A tryptophan on a β-strand is the most distinctive residue of the site studied here, on a bacterial SET domain-containing protein. The site also takes in aliphatic strand residues, a short polar turn and a helical face bearing several arginines. Variants of a helical, 68-residue minibinder were each compared with the best design so far, called the parent. All complexes were modelled, and every binding outcome was computed from them rather than measured.

Target sequence: MGLTDSVESNFGPNGGAIKAAQRISKGTSVFKINGTLVNTPDKYTIQIGEQAHILPDGQLWGFLNHSCDPNCRIVFKNWSLVTTRTILKNEELTFNYLTTEWELAAPFLCGCGAEACLGLIKGLKHLSESQQESLEPHCSPYLAARLRQLETRKMPGISEPRTNP

Starting binder: GLLKEFDEKLDELKDDKDFVKWIKTNKKLKALELFSDFLEFLDEQGIDPTSERAKKMESVVVLAILMN

Predicted complex (target, then binder):
């Protein structure tokens, strides 16, 4: 079975979404992220570098919505969208936009309903240090590099153990 | 075209000899693979990805992707 065949787009007055056409097991690779390279982001792009973004060009992954408690994650070793739990037929596929976007081109108020919902989604830059640290293991190589640089500037000289708080 | 712009921007980076060697070796990789390898190159070299040096290198990587 082609893994793209396990999902379908759903378009309504509120925009697009991707939902499972059938039950999808945890750990399933659903999409390869690919597209046109552009240097200016918009609400559909995924950031890959400082001035580099991927535009979906009508591909299904461009209709993936955000969730603060998503059921998918991008695995950046091969840029595949992978399910993080079993997904039931008709369930929407989502990922956390803050694992790819330093600053969102189109910030929005999240309605995902998650208990730990972030509220206003503006980009990884705008989260607390604690929230950034929590997301770092799941961030793109570019965002991980940004976070490492930010931590270095805030805490110079922490390479030595502290004897006194 | 793109080749002329690539050659010009790469020439601006001619003193970054490790990058020049790297891009010439890797420029035929697919877009996301090349970009992921570029970020790994920056990390291995200790280069800040937000620095002006890295931004210039990134521009060359983008041009390499567009030429393929």
């Amino acid at each position: 079975m082609g893994l793209t065949d396990s999902v379908e787009s759903n378009f309504g007055p509120n925009g697009g979404a991707i939902k499972a056409a059938q039950r999808i097991s945890k750990g399933t690779s659903v999409f390869k992220i690919n597209g046109t390279l552009v240097n200016t982001p918009d609400k559909y792009t995924i950031q890959i570098g400082e001035q580099a973004h991927i535009l979906p060009d009508g591909q299904l992954w461009g209709f993936l919505n955000h969730s603060c408690d998503p059921n998918c994650r991008i695995v950046f070793k091969n840029w595949s969208l992978v399910t993080t739990r079993t997904i039931l037929k008709n369930e929407e596929l989502t990922f956390n936009y803050l694992t790819t976007e330093w600053e969102l081109a189109a910030p929005f108020l999240c309605g995902c309903g998650a208990e730990a919902c972030l509220g206003l989604i503006k980009g990884l830059k705008h989260l607390s240090e604690s929230q950034q640290e929590s997301l770092e293991p799941h961030c793109s190589p570019y965002l991980a590099a940004r976070l490492r640089q930010l931590e270095t500037r805030k805490m110079p000289g922490i390479s030595e153990p502290r004897t006194n708080p | 075209g793109l080749l002329k712009e690539f050659d010009e921007k790469l020439d601006e980076l001619k003193d970054d000899k490790d990058f020049v060697k790297w891009i010439k070796t890797n420029k035929k990789l697919k877009a996301l693979e090349l970009f992921s390898d570029f970020l790994e190159f920056l990390d291995e070299q200790g280069i800040d990805p937000t620095s002006e040096r890295a931004k210039k290198m990134e521009s060359v990587v983008v041009l390499a992707i567009l030429m393929n």

The first design carried P49→Q, in the binder loop between helices 3 and 4, where the proline rested against target A145. When binding was modelled, the result was a loss relative to the parent. The glutamine could not be placed reliably; a flexible polar side chain probably supplied neither the compact surface nor the backbone restraint of the ring.

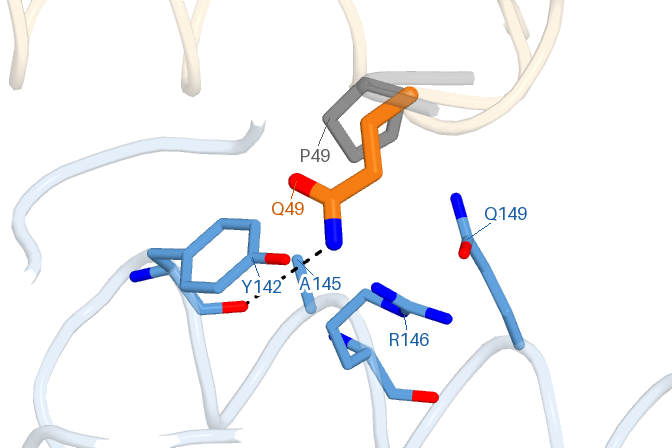
P49→Q near target Y142, A145, R146 and Q149, with the old side chain in gray, the new one in orange and target residues in blue. Only one of the repeated predictions is pictured each time, with dashes for its possible hydrogen bonds; the description keeps to bonds found in a majority of the models.

L32→S/E58→N altered two helices. In helix 3, L32 lay against target I48, I54 and W79; in helix 4, E58 touched target G49 and E50 and hydrogen-bonded to the backbone of E50 and Q51. Grafting the pair onto the parent loosened its predicted grip. No dependable arrangement emerged, and either lost hydrophobic bulk or lost hydrogen bonds could have been responsible.

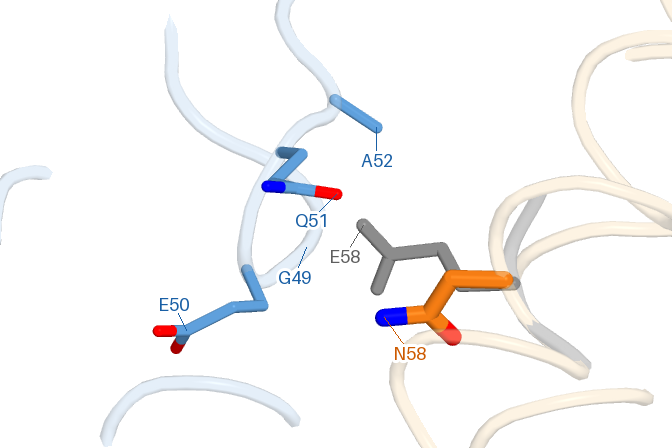
E58→N from the double variant, laid onto the parent's pose beside target G49, E50, Q51 and A52.

E58→N was then examined alone, shortening the side chain that reached the target backbone at E50 and Q51. Its computed effect on binding was unfavorable, so the starting binder remained the parent. The new contacts were uncertain, but asparagine, shorter and uncharged, was probably less able to accept hydrogen bonds from that turn.

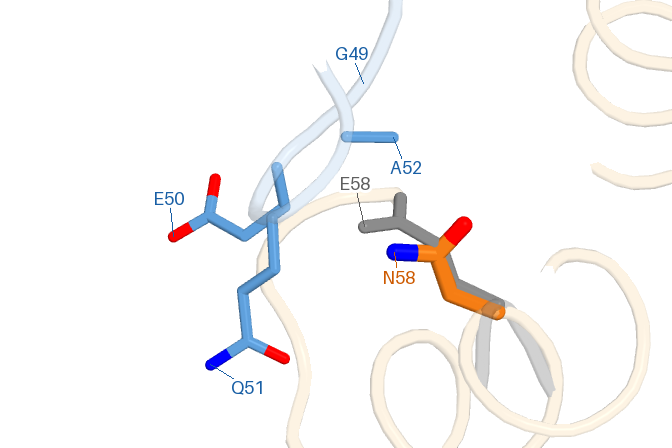
E58→N alone, laid onto the parent's pose beside target G49, E50, Q51 and A52.

L39→Y replaced a helix 3 leucine that contacted target P141 and Y142. The change was expected to raise affinity greatly, and this design became the parent. Tyrosine kept both contacts, added target G49 and A145, and hydrogen-bonded to the backbone of E50. Its ring and hydroxyl apparently bridged the target's helical face and polar turn. Elsewhere, binder L32 gained a backbone hydrogen bond with target W79, binder E33 a salt bridge with target K32, and binder S36 a contact with target P141.

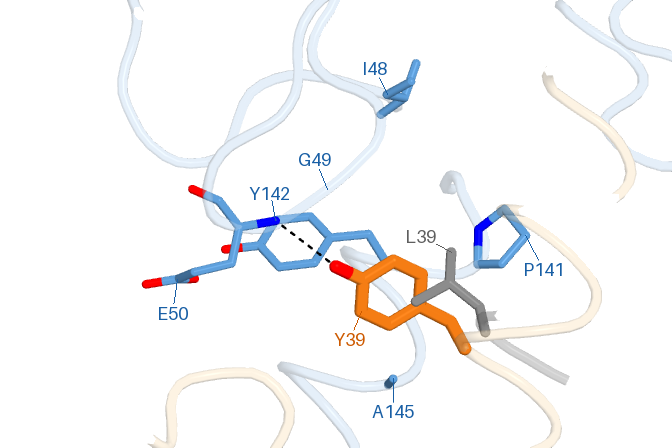
L39→Y among target I48, G49, E50, P141, Y142 and A145.

P49→Y returned to the loop proline, which now lay against target A145, R146 and Q149. The prediction flagged this design as probably far looser than the parent. The tyrosine's position was unresolved, though so large a ring may not have fitted where the loop approached the target helix.

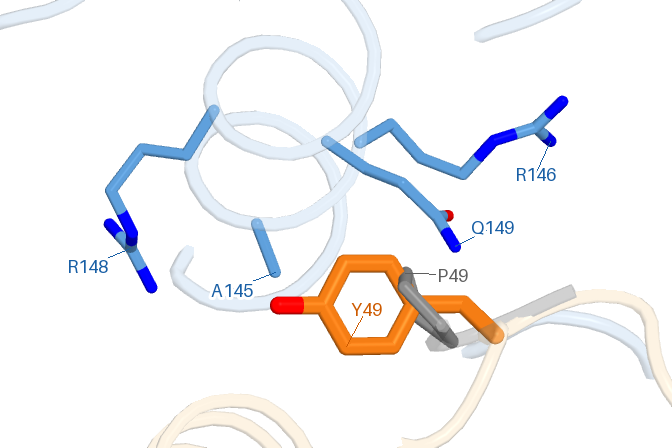
P49→Y beside target A145, R146, R148 and Q149.

Y39→W/E58→H exchanged the bridging tyrosine together with the glutamate, which in this parent bonded to the backbone of target E50, Q51 and A52. Modelled binding showed a large loss. Neither new side chain could be located with confidence. Both ways of engaging the turn may have been disrupted, but the share of each change could not be separated.

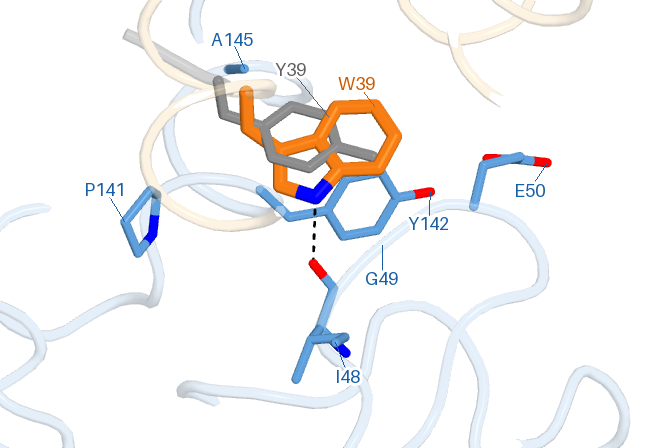
Y39→W with target I48, G49, E50, P141, Y142 and A145.

E33→A truncated a helix 3 glutamate that formed a salt bridge with target K32 and touched target N78. Introducing it sharply weakened the predicted hold on the target. Alanine made no lasting contact, and neighboring binder L32 lost its contact with target I54. The charge pair may therefore have helped seat this end of the helix.

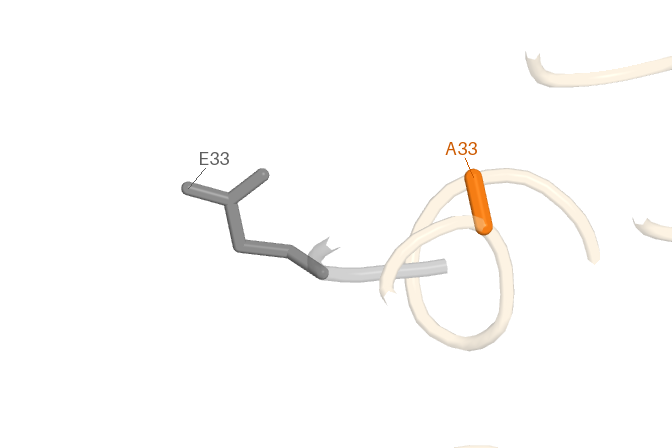
E33→A, with the parent laid onto the new pose and no target residue close enough to be drawn.

I47→M changed a binder loop residue that only grazed target Q149. The computed effect was essentially null, and the change was not kept. Methionine brushed the same residue just as lightly, suggesting that the position was too peripheral for this exchange of hydrophobic side chains to matter.

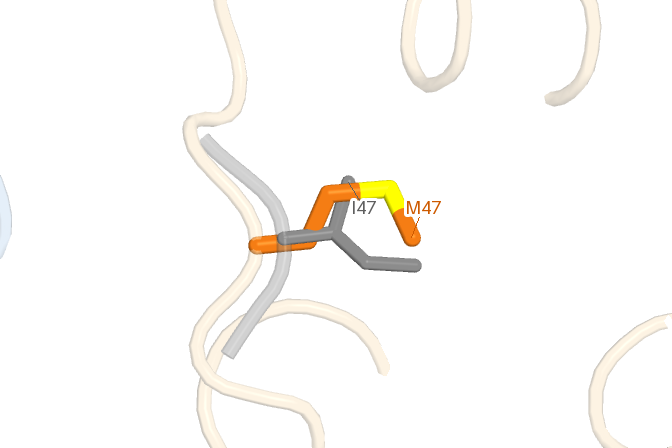
I47→M, with no target residue near enough to be shown.

F35→W enlarged a helix 3 aromatic residue that sat against target I48 and A52. It was expected to lower affinity severely. Tryptophan retained those contacts, added target G49 and bonded to the backbone of I48. However, binder L32 lost its contact with target I48 and its backbone hydrogen bond with W79, and binder E33 lost its salt bridge. The larger ring seemed to gain local contacts at its neighbors' expense.

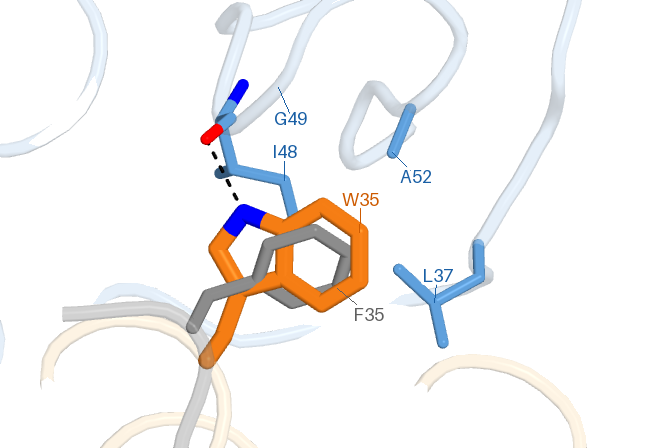
F35→W against target L37, I48, G49 and A52.

M57→Y altered a helix 4 residue with no persistent target contact. The design was predicted to be about as tight as the parent and was set aside. Tyrosine did not engage the target either, which probably explained the indifference.

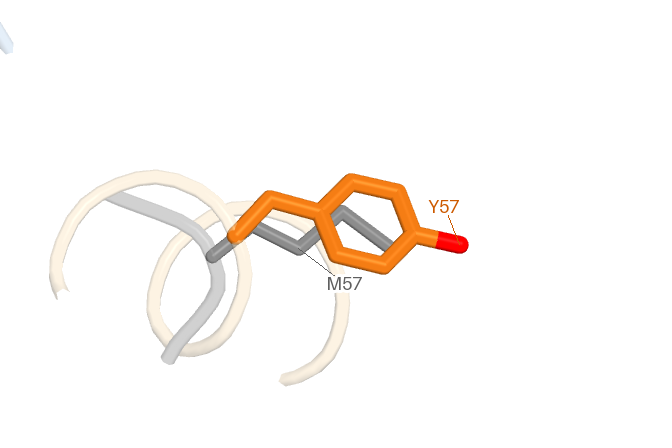
M57→Y, with no target residue within drawing distance.

T25→K/V62→F combined a helix 2 position that made no steady contact with a helix 4 valine that touched target L37. The result for modelled binding was a gain, and both changes were carried forward. Binder K25 stayed out of the interface, whereas F62 spread across target L37, V38, N39 and A52. Binder F35 also reached target L37, although E58 lost its bond to the backbone of target A52. Broader coverage by the phenyl ring was a plausible cause, but the two changes were not tested apart.

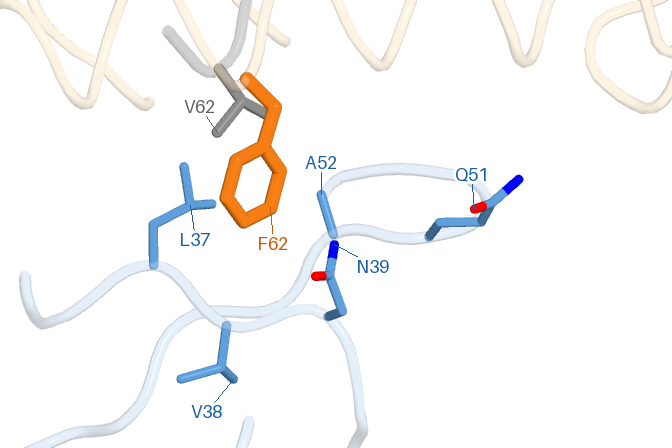
V62→F beside target L37, V38, N39, Q51 and A52.

D48→N neutralized a binder loop aspartate that contacted target Q149 and formed a salt bridge with R153. Placing it on the parent left the predicted grip about the same, and the aspartate was retained. Asparagine still met Q149 but gave up the salt bridge, which thus seemed to contribute little, as is common for charge pairs exposed to water.

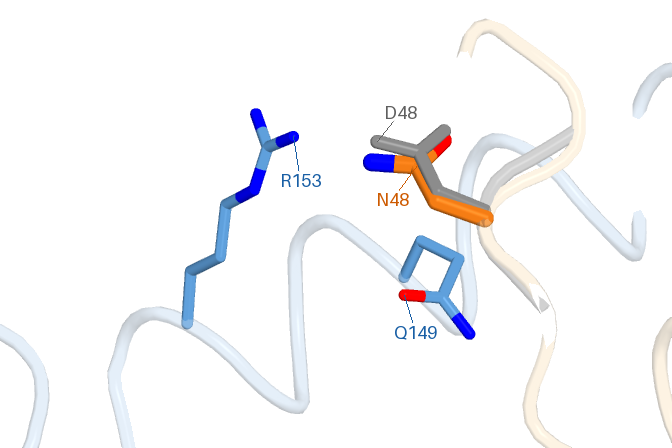
D48→N with target Q149 and R153.

E40→N/F62→K replaced a helix 3 glutamate that skimmed target P141 and the phenylalanine covering target L37, V38, N39 and A52. The calculated effect was roughly neutral, and the parent stood. Binder N40 remained marginal, while K62 lay along target L37, Q51 and A52 and hydrogen-bonded to N39 and the Q51 backbone. Lysine's aliphatic stem and polar tip may together have compensated for the ring.

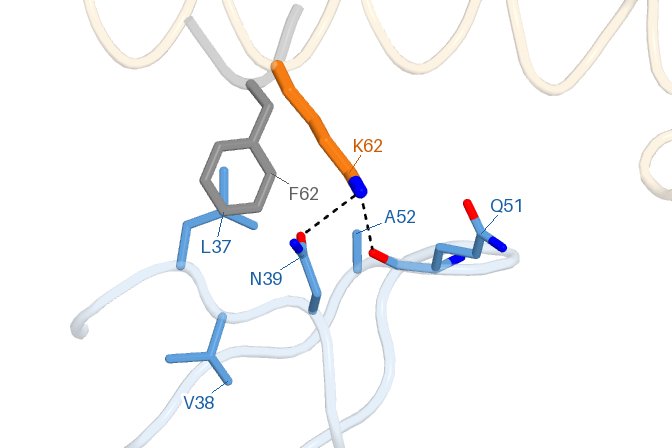
F62→K beside target L37, V38, N39, Q51 and A52.

P49→D put an acid in place of the proline lying against target A145, R146 and Q149. Affinity was expected to fall steeply. Aspartate made only glancing contact with these residues and target Y142, and binder T50 and K55 both lost touch with target E50. The nearby arginine evidently offered no rescue. As with glutamine and tyrosine, the likeliest explanation was that the loop depended on proline's shape and rigidity.

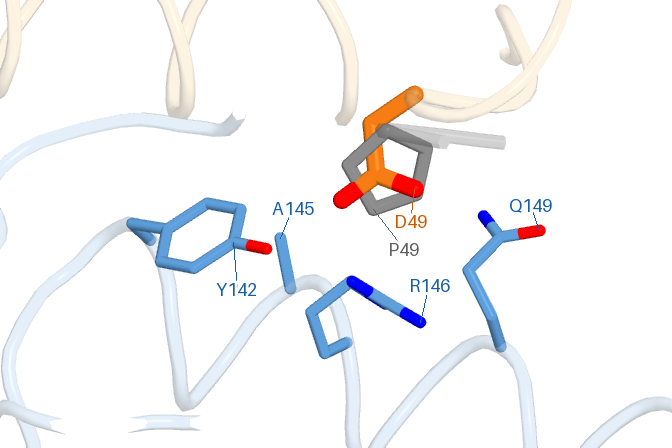
P49→D near target Y142, A145, R146 and Q149.

D37→L exchanged a helix 3 aspartate that had no stable contact with the target. The design was computed to be probably tighter than the parent and replaced it. The contacts did not explain this: leucine also stayed clear of the target, and binder T50 lost its contact with target E50. Leucine favors helices more than aspartate does, so it may have stabilized the binding helix.

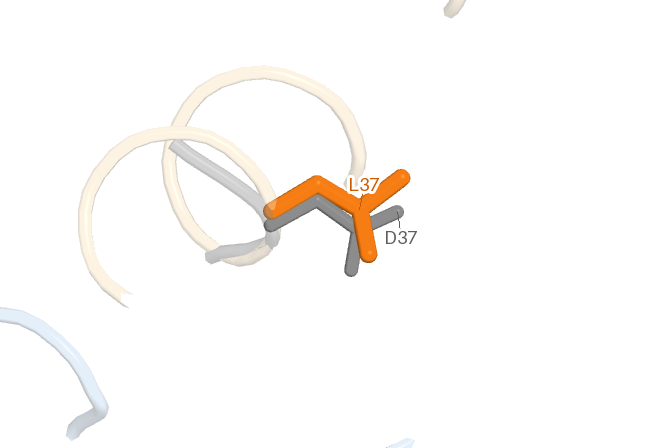
D37→L in the binder, with no target residue close enough to appear.

S36→I replaced a helix 3 serine that hydrogen-bonded to target W79 and touched P141. The comparison of predicted binding showed a loss, and the serine was kept. Isoleucine contacted target K77 and W79 but could not form the hydrogen bond. Although binder E58 gained target G49, binder F35, Y39 and D43 lost packing against target L37, A145 and R148, respectively. The branched side chain may have shifted the whole helix.

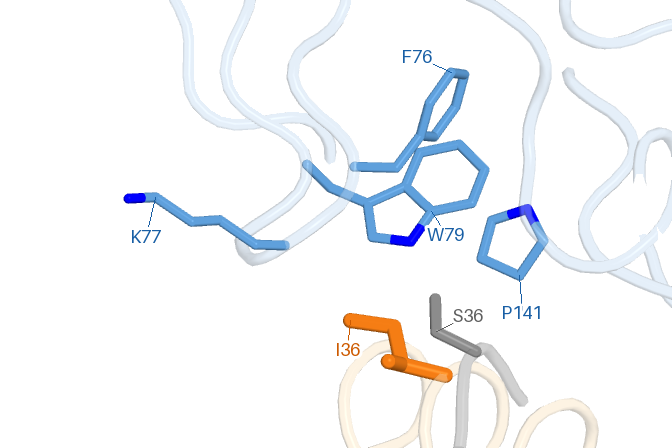
S36→I among target F76, K77, W79 and P141.

Y39→Q/F62→W changed the tyrosine spanning the target's turn and helical face, along with the phenylalanine over target L37, V38, N39 and A52. Together they greatly loosened the modelled grip. Binder W62 preserved the phenylalanine's contacts, but Q39 kept only target P141 and Y142, without the backbone hydrogen bond. Binder L32, S36 and P49 lost target I33, P141 and A145, respectively, while T50 regained target E50. This pattern pointed toward position 39, although neither change was isolated.

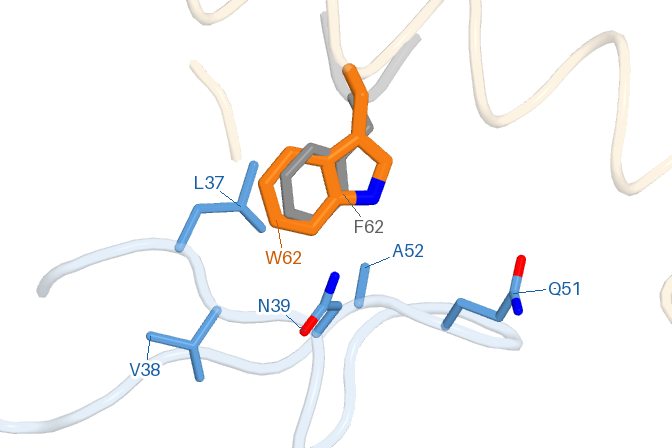
F62→W beside target L37, V38, N39, Q51 and A52.

The best design overall carried T25→K/D37→L/L39→Y/V62→F. It was predicted to bind far better than the starting binder, and its interface was modelled with confidence.

Its sequence was: GLLKEFDEKLDELKDDKDFVKWIKKNKKLKALELFSLFYEFLDEQGIDPTSERAKKMESVVFLAILMN

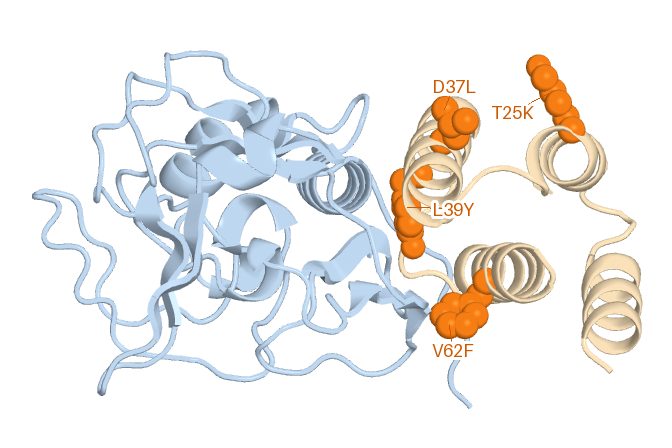
The final complex, with the target in pale blue, the binder in pale orange and side chains that differ from the start as orange spheres.

Taken together, the predictions favored an interface carried by binder helix 3, the following loop and helix 4. In helix 3, they favored tyrosine at 39, to cover the target's helical face while bonding to the E50 backbone, and phenylalanine rather than tryptophan at 35. They also favored a small hydrogen-bonding serine at 36, facing target W79, and glutamate at 33, which could pair with target K32. Leucine at 32 occupied the hydrophobic patch around target I48 and I54, though it was never changed alone.

Beyond that helix, the predictions preferred proline at binder position 49 and glutamate at 58, long enough to reach the backbone of the target's turn. Position 62 appeared to accept either an aromatic ring or a lysine lying over target L37, and leucine was preferred to aspartate at binder position 37, outside the interface. Binder positions 40, 47, 48 and 57 seemed tolerant of the changes tried. The predictions argued against replacing the loop proline, shortening the glutamates at 33 or 58, or adding bulk at 35 or 36, where new local contacts came at the cost of others along the helix.